Side-chain swaps in a minibinder against a DUF1947 domain-containing protein

The target was a DUF1947 domain-containing protein, or possibly one domain of it: MARHFISRKDSKNLIQLCEKINIDAKSWDKVEIDEHRDEKLYYVKSRPYIYIKGDTIIPTLFLLNDTKPENFSITVDDGAVPHVMNGASVFAQGIVSMDKNIKKDSMVFIRDLKNRYIAVGIAERSAEEVLNDRKGSAARVIHHPGDKILVLA

The starting minibinder was: NAFSGLEPRYQEVARQGLRRIKRGARSPAEFRRQGEVLADELEQIPPEEQIIKAAVLAEIERQLAQ

Predicted starting complex, target first:
Amino acid sequence: MARHFISRKDSKNLIQLCEKINIDAKSWDKVEIDEHRDEKLYYVKSRPYIYIKGDTIIPTLFLLNDTKPENFSITVDDGAVPHVMNGASVFAQGIVSMDKNIKKDSMVFIRDLKNRYIAVGIAERSAEEVLNDRKGSAARVIHHPGDKILVLA
Amino acid sequence: NAFSGLEPRYQEVARQGLRRIKRGARSPAEFRRQGEVLADELEQIPPEEQIIKAAVLAEIERQLAQ
């Protein structure tokens, strides 16, 4: 389907979907959608912001770097950056800080020491658990630079 | 080499990203399109945003010429 502007009803639905992943979409206007098969890509200011496939909802790195959300963020050290940007899990030993509101299965926004957002993940344990023992995997990566979510076939 | 001006950590990210895209692309056009998205994504991650994008775009063209 050709990219087109969404209705007010669809905008309200998008706001509710974004709340599930802790993204505030209330101020977005002139939102466009591009659809192909079972994939949807929403654009704000001509930038892809939200990818949807079935029940999977993923914010893009464009959205994250435009808005720089503090909630549900994980800050990683310089050594972790290239591995996480290639899709490796975030390990507790590479974490500099982790939002205390993160629970198991929270969507997390992974950033470097200079607040540059480099990946999207799913927390495998709560922030309390990770920061207490500082061992093992803290989050798996579900979106990183060069994955295919921004290219609808 | 197109990546020589980048910090080593970004060189490896760009190289592995393009390698992954090349393996998965079904055509030269798909490789170019996906590679350009990668270039744009890496541009969002300062401090070398213009250098990173230019380097990735140059490497895309080099691989298409092979």

All structures and effects described here were computed from models of the binding interface, and none was measured.

The first mutant carried Val13→Leu in the binder's first helix, and predicted binding was unchanged. Valine had rested against target Pro82 and Met85. Leucine kept Met85 but traded Pro82 for Asn86, to which binder Arg20 also gained a hydrogen bond. The longer side chain seemed to move the contact without improving it, and the starting design remained the parent.

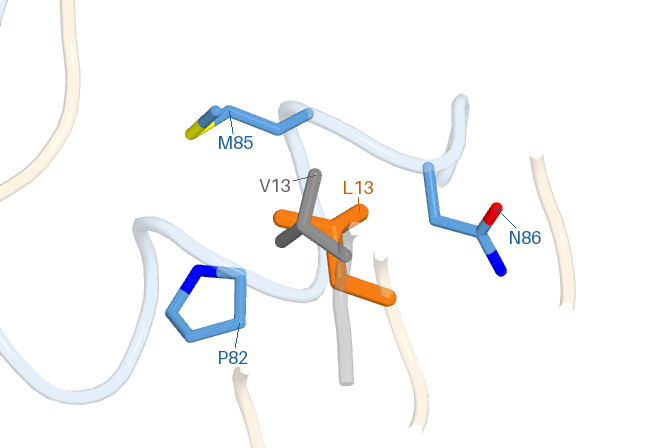
Val13→Leu is shown with the old side chain in gray, the new one in orange and target Pro82, Met85 and Asn86 in blue. In every panel, a dashed line is a polar contact in that particular model; the description keeps to bonds found in a majority of the models.

Pairing Gln16→Tyr with Gln44→Met also left predicted affinity about level. Tyrosine still touched target Asn86 but lost the hydrogen bond to it. Methionine, in the second helix, gave up a hydrogen bond to target Arg47 while spreading over Arg47, Phe62, Asn65 and Asp66, and binder Tyr10 gained a hydrogen bond to target Arg116. Gains and losses may have cancelled, and neither swap was kept.

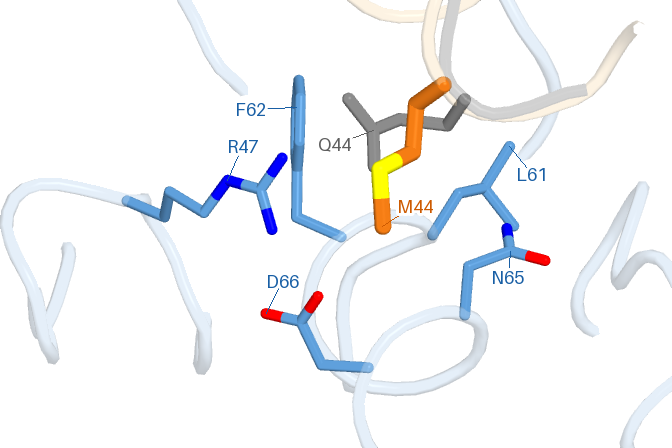
Gln44→Met is shown among target Arg47, Leu61, Phe62, Asn65 and Asp66.

Arg20→Met with Val37→Ala was expected to make no real difference, so the parent stood. Arg20's hydrogen bond to the backbone of target Pro145 disappeared, and methionine found no lasting partner. In the second helix, alanine reached target Leu150 but no longer Val151. A new hydrogen bond from binder Tyr10 to target Arg116 may have offset these losses.

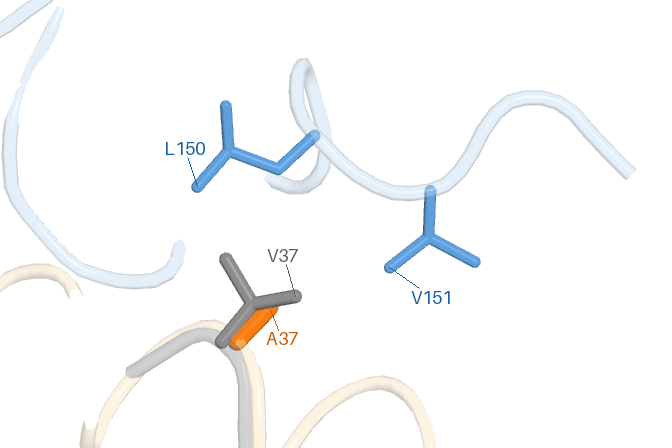
Val37→Ala is shown beside target Leu150 and Val151.

With Gln16→Phe and Glu41→Asp, predicted binding was about the same, a doubtful result because the mutant could not be placed reliably on the target. In the parent, Gln16 hydrogen-bonded to target Asn86, while Glu41 lay against target Phe62, Pro145 and Leu150 and bonded to the Gly146 backbone. What replaced these contacts was unknown, and the swaps were dropped.

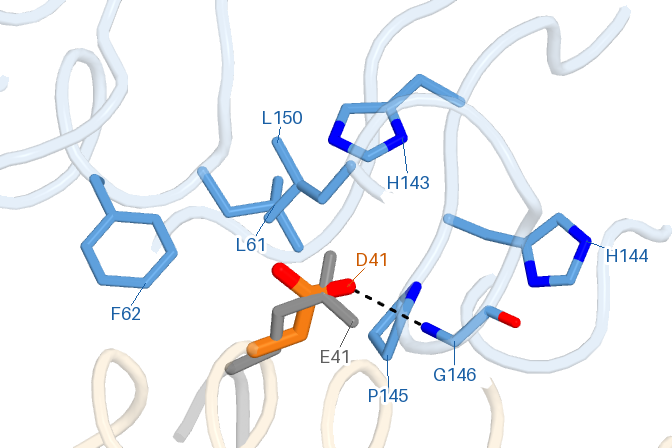
Glu41→Asp is shown with target residues including Phe62, Pro145, Gly146 and Leu150.

Arg20→Gln alone left predicted affinity unchanged and was not retained. The shorter, neutral side chain lost the hydrogen bond to the backbone of target Pro145 and only grazed Asn86 and His144. Together with the earlier methionine, this suggested that the arginine's bond contributed little.

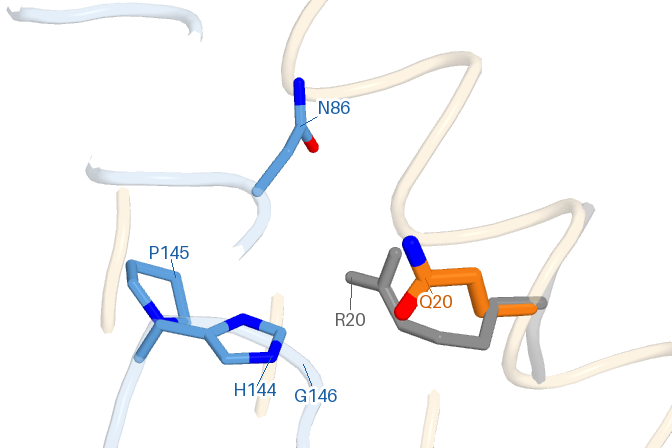
Arg20→Gln is shown near target Asn86, His144, Pro145 and Gly146.

Leu42→Phe, in the second helix, was expected to enhance affinity. Leucine had touched only target Pro145, whereas the ring reached both Pro145 and Met85. Binder Tyr10 also settled against target Pro82, although binder Leu38 eased away from Pro145. Aromatic rings sit well against methionine, so better coverage of this nonpolar patch was the likely benefit. This mutant became the parent.

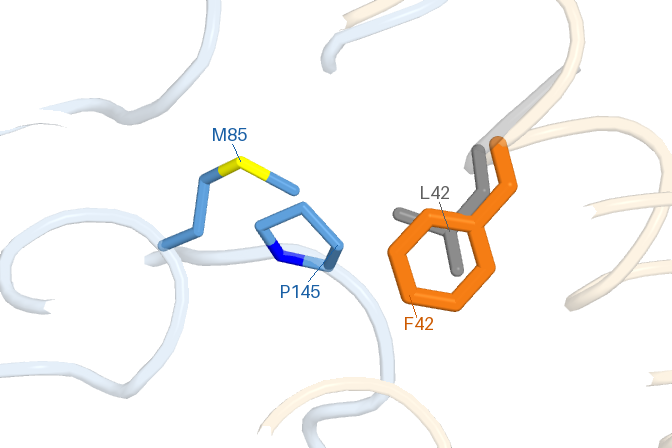
Leu42→Phe is shown with target Met85 and Pro145.

When Leu38→Glu was combined with Pro46→His, predicted affinity fell, and the parent was retained. Leu38 had lightly brushed target Pro145 and Gly146, and the backbone of Pro46, in the loop after the second helix, had hydrogen-bonded to target Arg116. The mutant had no dependable modelled position, so its contacts could not explain the decline.

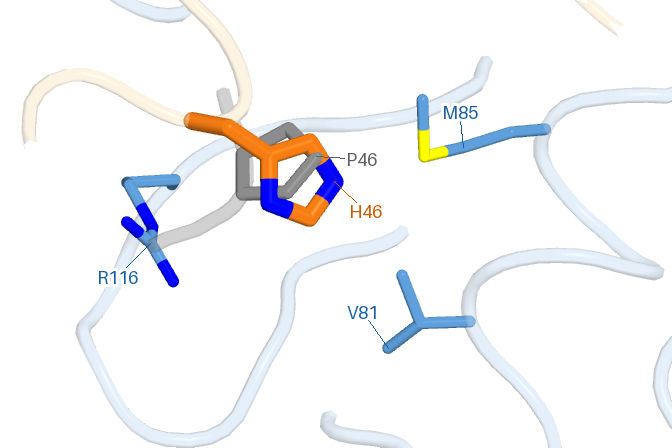
Pro46→His is overlaid on the parent's pose beside target Val81, Met85 and Arg116.

Glu41→Gln together with Pro46→Phe improved predicted binding. Glutamine stayed against target Leu61 and Phe62 but let go of Pro145 and the Gly146 backbone. Phenylalanine replaced the loop's backbone hydrogen bond with packing against target Met85 and Arg116. Binder Gln16 also regained its hydrogen bond to target Asn86, and binder Val37 its contact with target Val151. The added ring may have helped, as may removing a negative charge that had started out near target Asp147, but neither swap was tested alone. Both passed into the new parent.

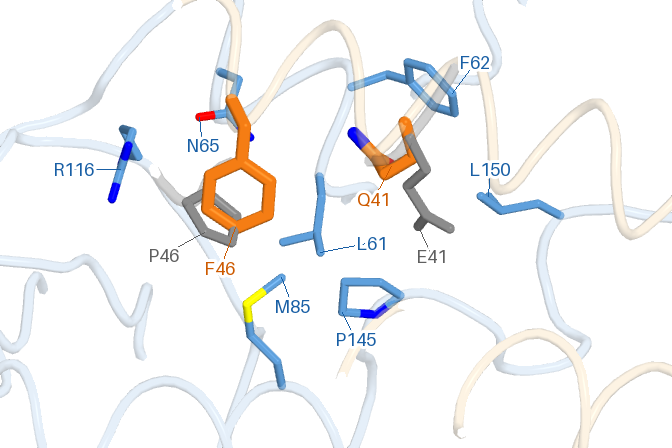
Glu41→Gln and Pro46→Phe are shown with target residues including Leu61, Phe62, Met85 and Arg116.

The pair Leu38→Ile and Phe46→Arg was expected to hurt and was discarded. Isoleucine touched target Gly146 in place of Pro145. Arginine formed a salt bridge with target Asp112, but it gave up the ring's packing against Met85 and Arg116 and brought a positive charge close to the latter. Binder Gln16 and Gln44 lost hydrogen bonds too. The salt bridge apparently could not repay these costs, though the isoleucine may have shared the blame.

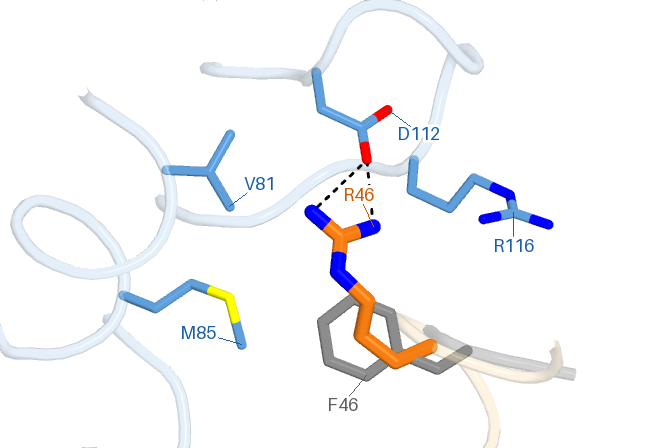
Phe46→Arg is shown among target Val81, Met85, Asp112 and Arg116.

For Arg33→Lys with Gln41→Asn, predicted affinity fell sharply, and neither swap was kept. Arg33 had only skimmed target Val151, and lysine made no persistent contact. Asparagine, a methylene shorter than glutamine, held target Phe62 but lost Leu61. Reach at position 41 may therefore matter, but these small contact changes did not fully explain so large a drop.

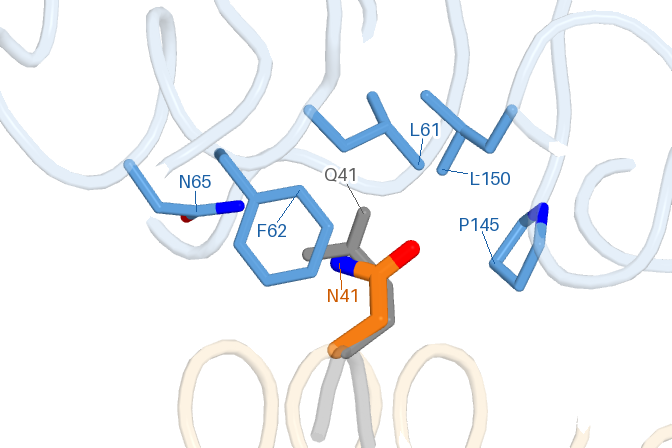
Gln41→Asn is shown with target Leu61, Phe62, Asn65, Pro145 and Leu150.

Tyr10→Asp with Arg33→Thr greatly reduced predicted binding. The old side chains had made only glancing contact with target Arg116 and Val151, respectively, and the new ones held nothing steadily. Yet the whole binder shifted: its first helix made new contacts with target Pro82 and His83, while its Gln34 and Val37 lost target Val151 and Phe62. One or both replaced residues may have helped set the binder's orientation. The parent stayed as it was.

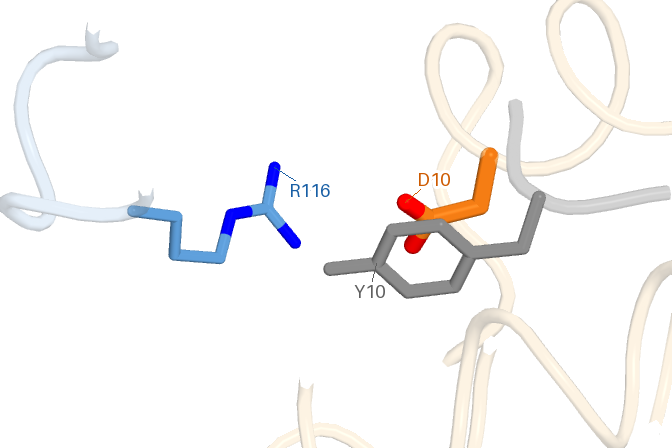
Tyr10→Asp is shown with target Arg116.

Ala14→Leu and Gln16→Arg, both in the first helix, were together expected to help. Position 14 had no stable contact with the target before or after, and arginine only brushed target Asn86, where glutamine had made a hydrogen bond. Elsewhere, binder Ile45 gained contact with target Arg116, and binder Phe42 lost target Pro145. The contacts did not account for the gain, though leucine might have altered packing within the binder. This mutant took over as the parent.

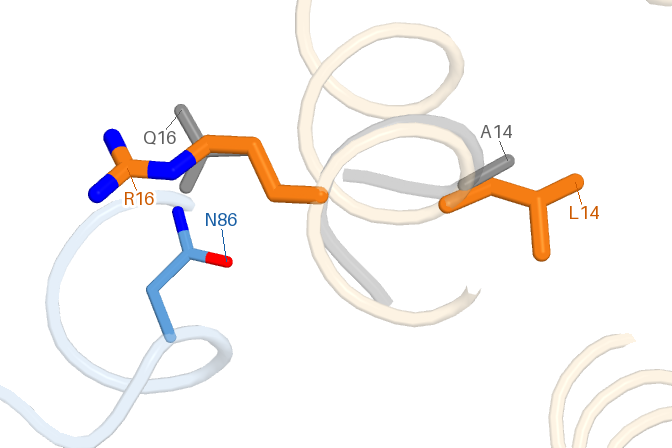
Gln16→Arg and Ala14→Leu are shown with target Asn86.

Combining Ile21→Arg with Gln44→Arg was expected to reduce affinity severely, and the pair was set aside. Gln44 had nestled against target Arg47, Phe62 and Asn65, hydrogen-bonding to Asp66 and the Phe62 backbone. Arg44 had only the Phe62 contact and a bond from its own backbone to Arg47. Arg21 bonded to the backbone of target Gly146, which isoleucine had scarcely reached. The binder moved, its Glu7 forming salt bridges with target Lys114 and Arg116 while its Gln34 and Val37 lost nonpolar contacts. The new polar links seemed a poor exchange for a well-seated second helix.

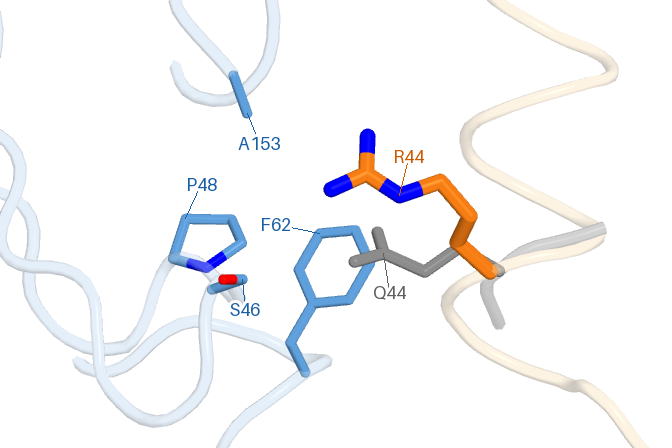
Gln44→Arg is shown near target Ser46, Pro48, Phe62 and Ala153, with the parent overlaid on the mutant's pose.

Leu38→Trp and Ile45→Pro, both in the second helix, sent predicted affinity far below the parent's and were not carried forward. Leucine had lain against target Pro145 and isoleucine against target Arg116. The mutant's placement was too uncertain for its contacts to explain the loss. Tryptophan may have been too bulky, or proline, which cannot donate a backbone hydrogen bond, may have distorted the end of the helix.

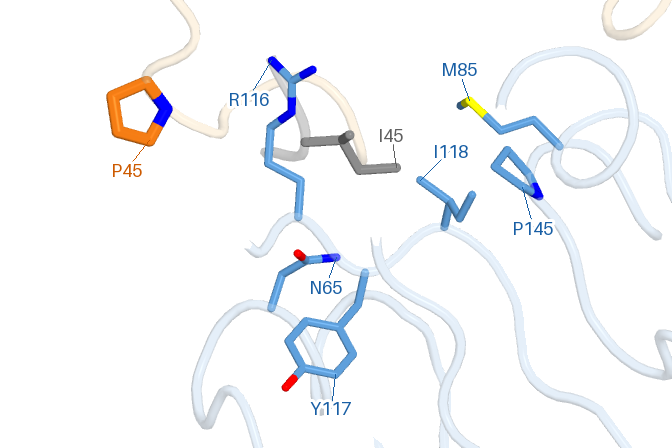
Ile45→Pro is overlaid on the parent's pose among target residues including Met85, Arg116 and Ile118.

With Gly17→Met and Val37→Ile, predicted affinity fell, leaving the parent in place. Methionine reached target Met85 and Pro145, where glycine had offered nothing, but binder Val13 lost Met85 and binder Tyr10 lost target Val81. Isoleucine kept target Leu150 while exchanging Phe62 and Val151 for Ala153. Despite new hydrogen bonds from binder Arg20, Arg33 and Gln34, the extra bulk may have displaced packing that already fitted.

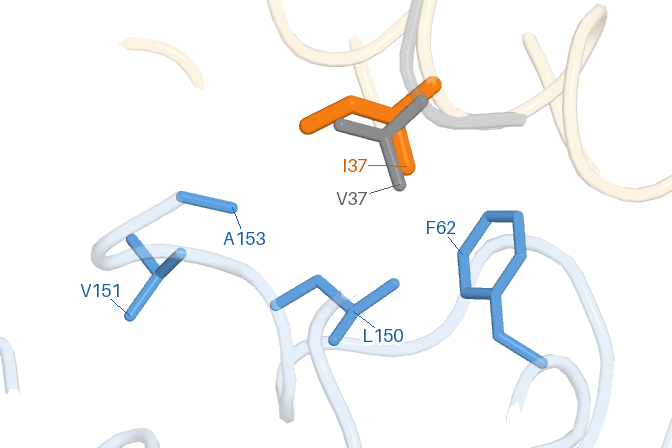
Val37→Ile is shown with target Phe62, Leu150, Val151 and Ala153.

Asp40→Gln in the second helix, with Ala55→Arg in the third, was expected to hurt and was dropped. Glutamine rested on target Phe62 as aspartate had, and neither residue at position 55 held on to the target. Binder Gln41 moved from target Leu61 to Pro145, Leu150 and the Gly146 backbone, while binder Tyr10 lost target Val81. The swapped residues' own contacts did not explain the decline, which may have been indirect.

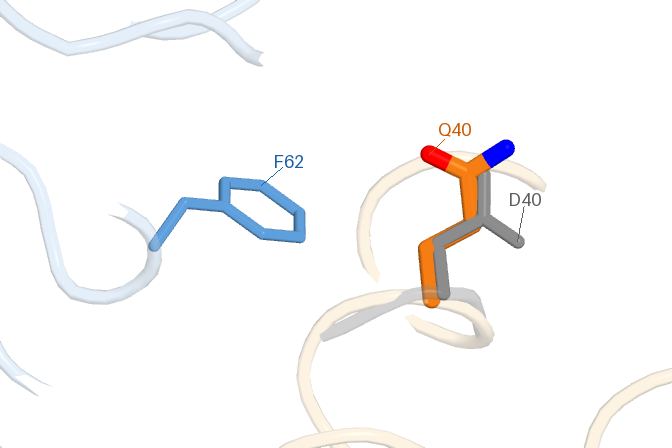
Asp40→Gln is shown beside target Phe62.

For Val37→Trp with Phe42→Val, predicted binding was greatly reduced, and the parent stood. Tryptophan kept target Phe62 and Leu150 and added Pro48 and Ala153, but lost Val151. Valine at position 42 gave up target Met85 and only grazed Pro145. Binder Tyr10 and Val13 also came away from target Val81 and Pro82, respectively. Adding a large ring at one site while removing one at another may have unsettled the fit, though the two effects could not be separated.

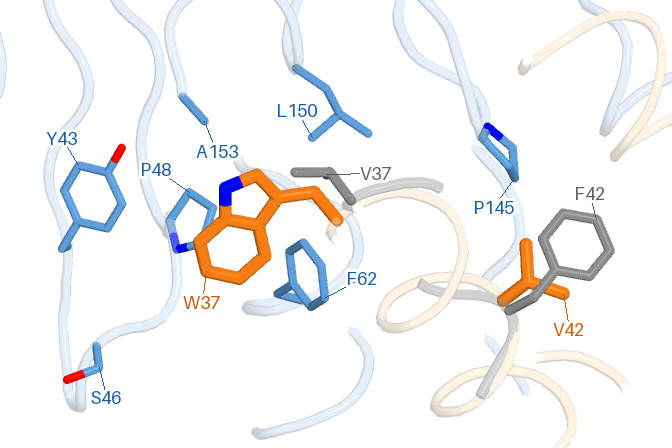
Val37→Trp and Phe42→Val are shown with target residues including Pro48, Phe62, Pro145, Leu150 and Ala153.

The best design carried Ala14→Leu, Gln16→Arg, Glu41→Gln, Leu42→Phe and Pro46→Phe. Its interface was modelled with confidence, and its predicted binding was far better than that of the starting design. Its sequence was: NAFSGLEPRYQEVLRRGLRRIKRGARSPAEFRRQGEVLADQFEQIFPEEQIIKAAVLAEIERQLAQ

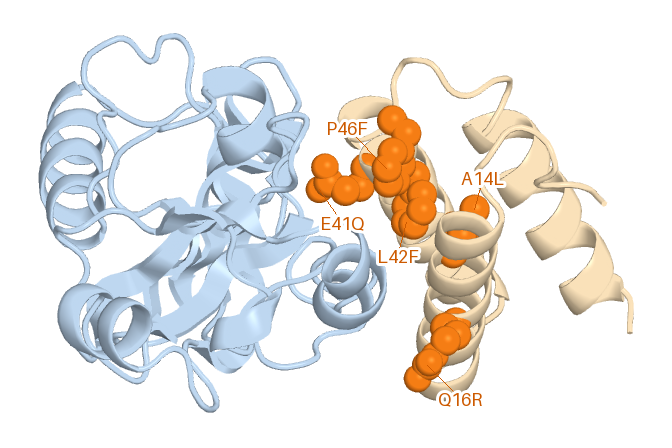
The final complex is shown with the target in pale blue, the binder in pale orange and the side chains that differ from the start as orange spheres.

The predictions favored an interface carried mainly by the binder's second helix and the loop after it. Phenylalanine at position 42, against target Met85, was the only gain traced to a single swap. A second ring at 46, over target Met85 and Arg116, was favored together with a neutral glutamine at 41 reaching target Leu61 and Phe62. The best design also kept a compact valine at 37 against target Phe62, Leu150 and Val151, leucine at 38 on target Pro145, and glutamine at 44 bonded to target Asp66 and the Phe62 backbone. In the first helix, binder Tyr10 and Val13 covered the target surface around Val81, Pro82 and Met85, position 20 was tolerant, and Leu14 and Arg16 were favored as a pair for reasons that remained unclear.

The predictions weighed against larger side chains at binder position 37, replacing Leu38, asparagine at 41, valine at 42, arginine at 44 or 46, proline at 45, and giving up Tyr10 or Arg33. Each caution came from mutants with paired swaps, so the blame could not be assigned firmly. Overall, they favored adding aromatic packing around target Met85 while preserving the fit against Phe62, rather than trading existing packing for new salt bridges.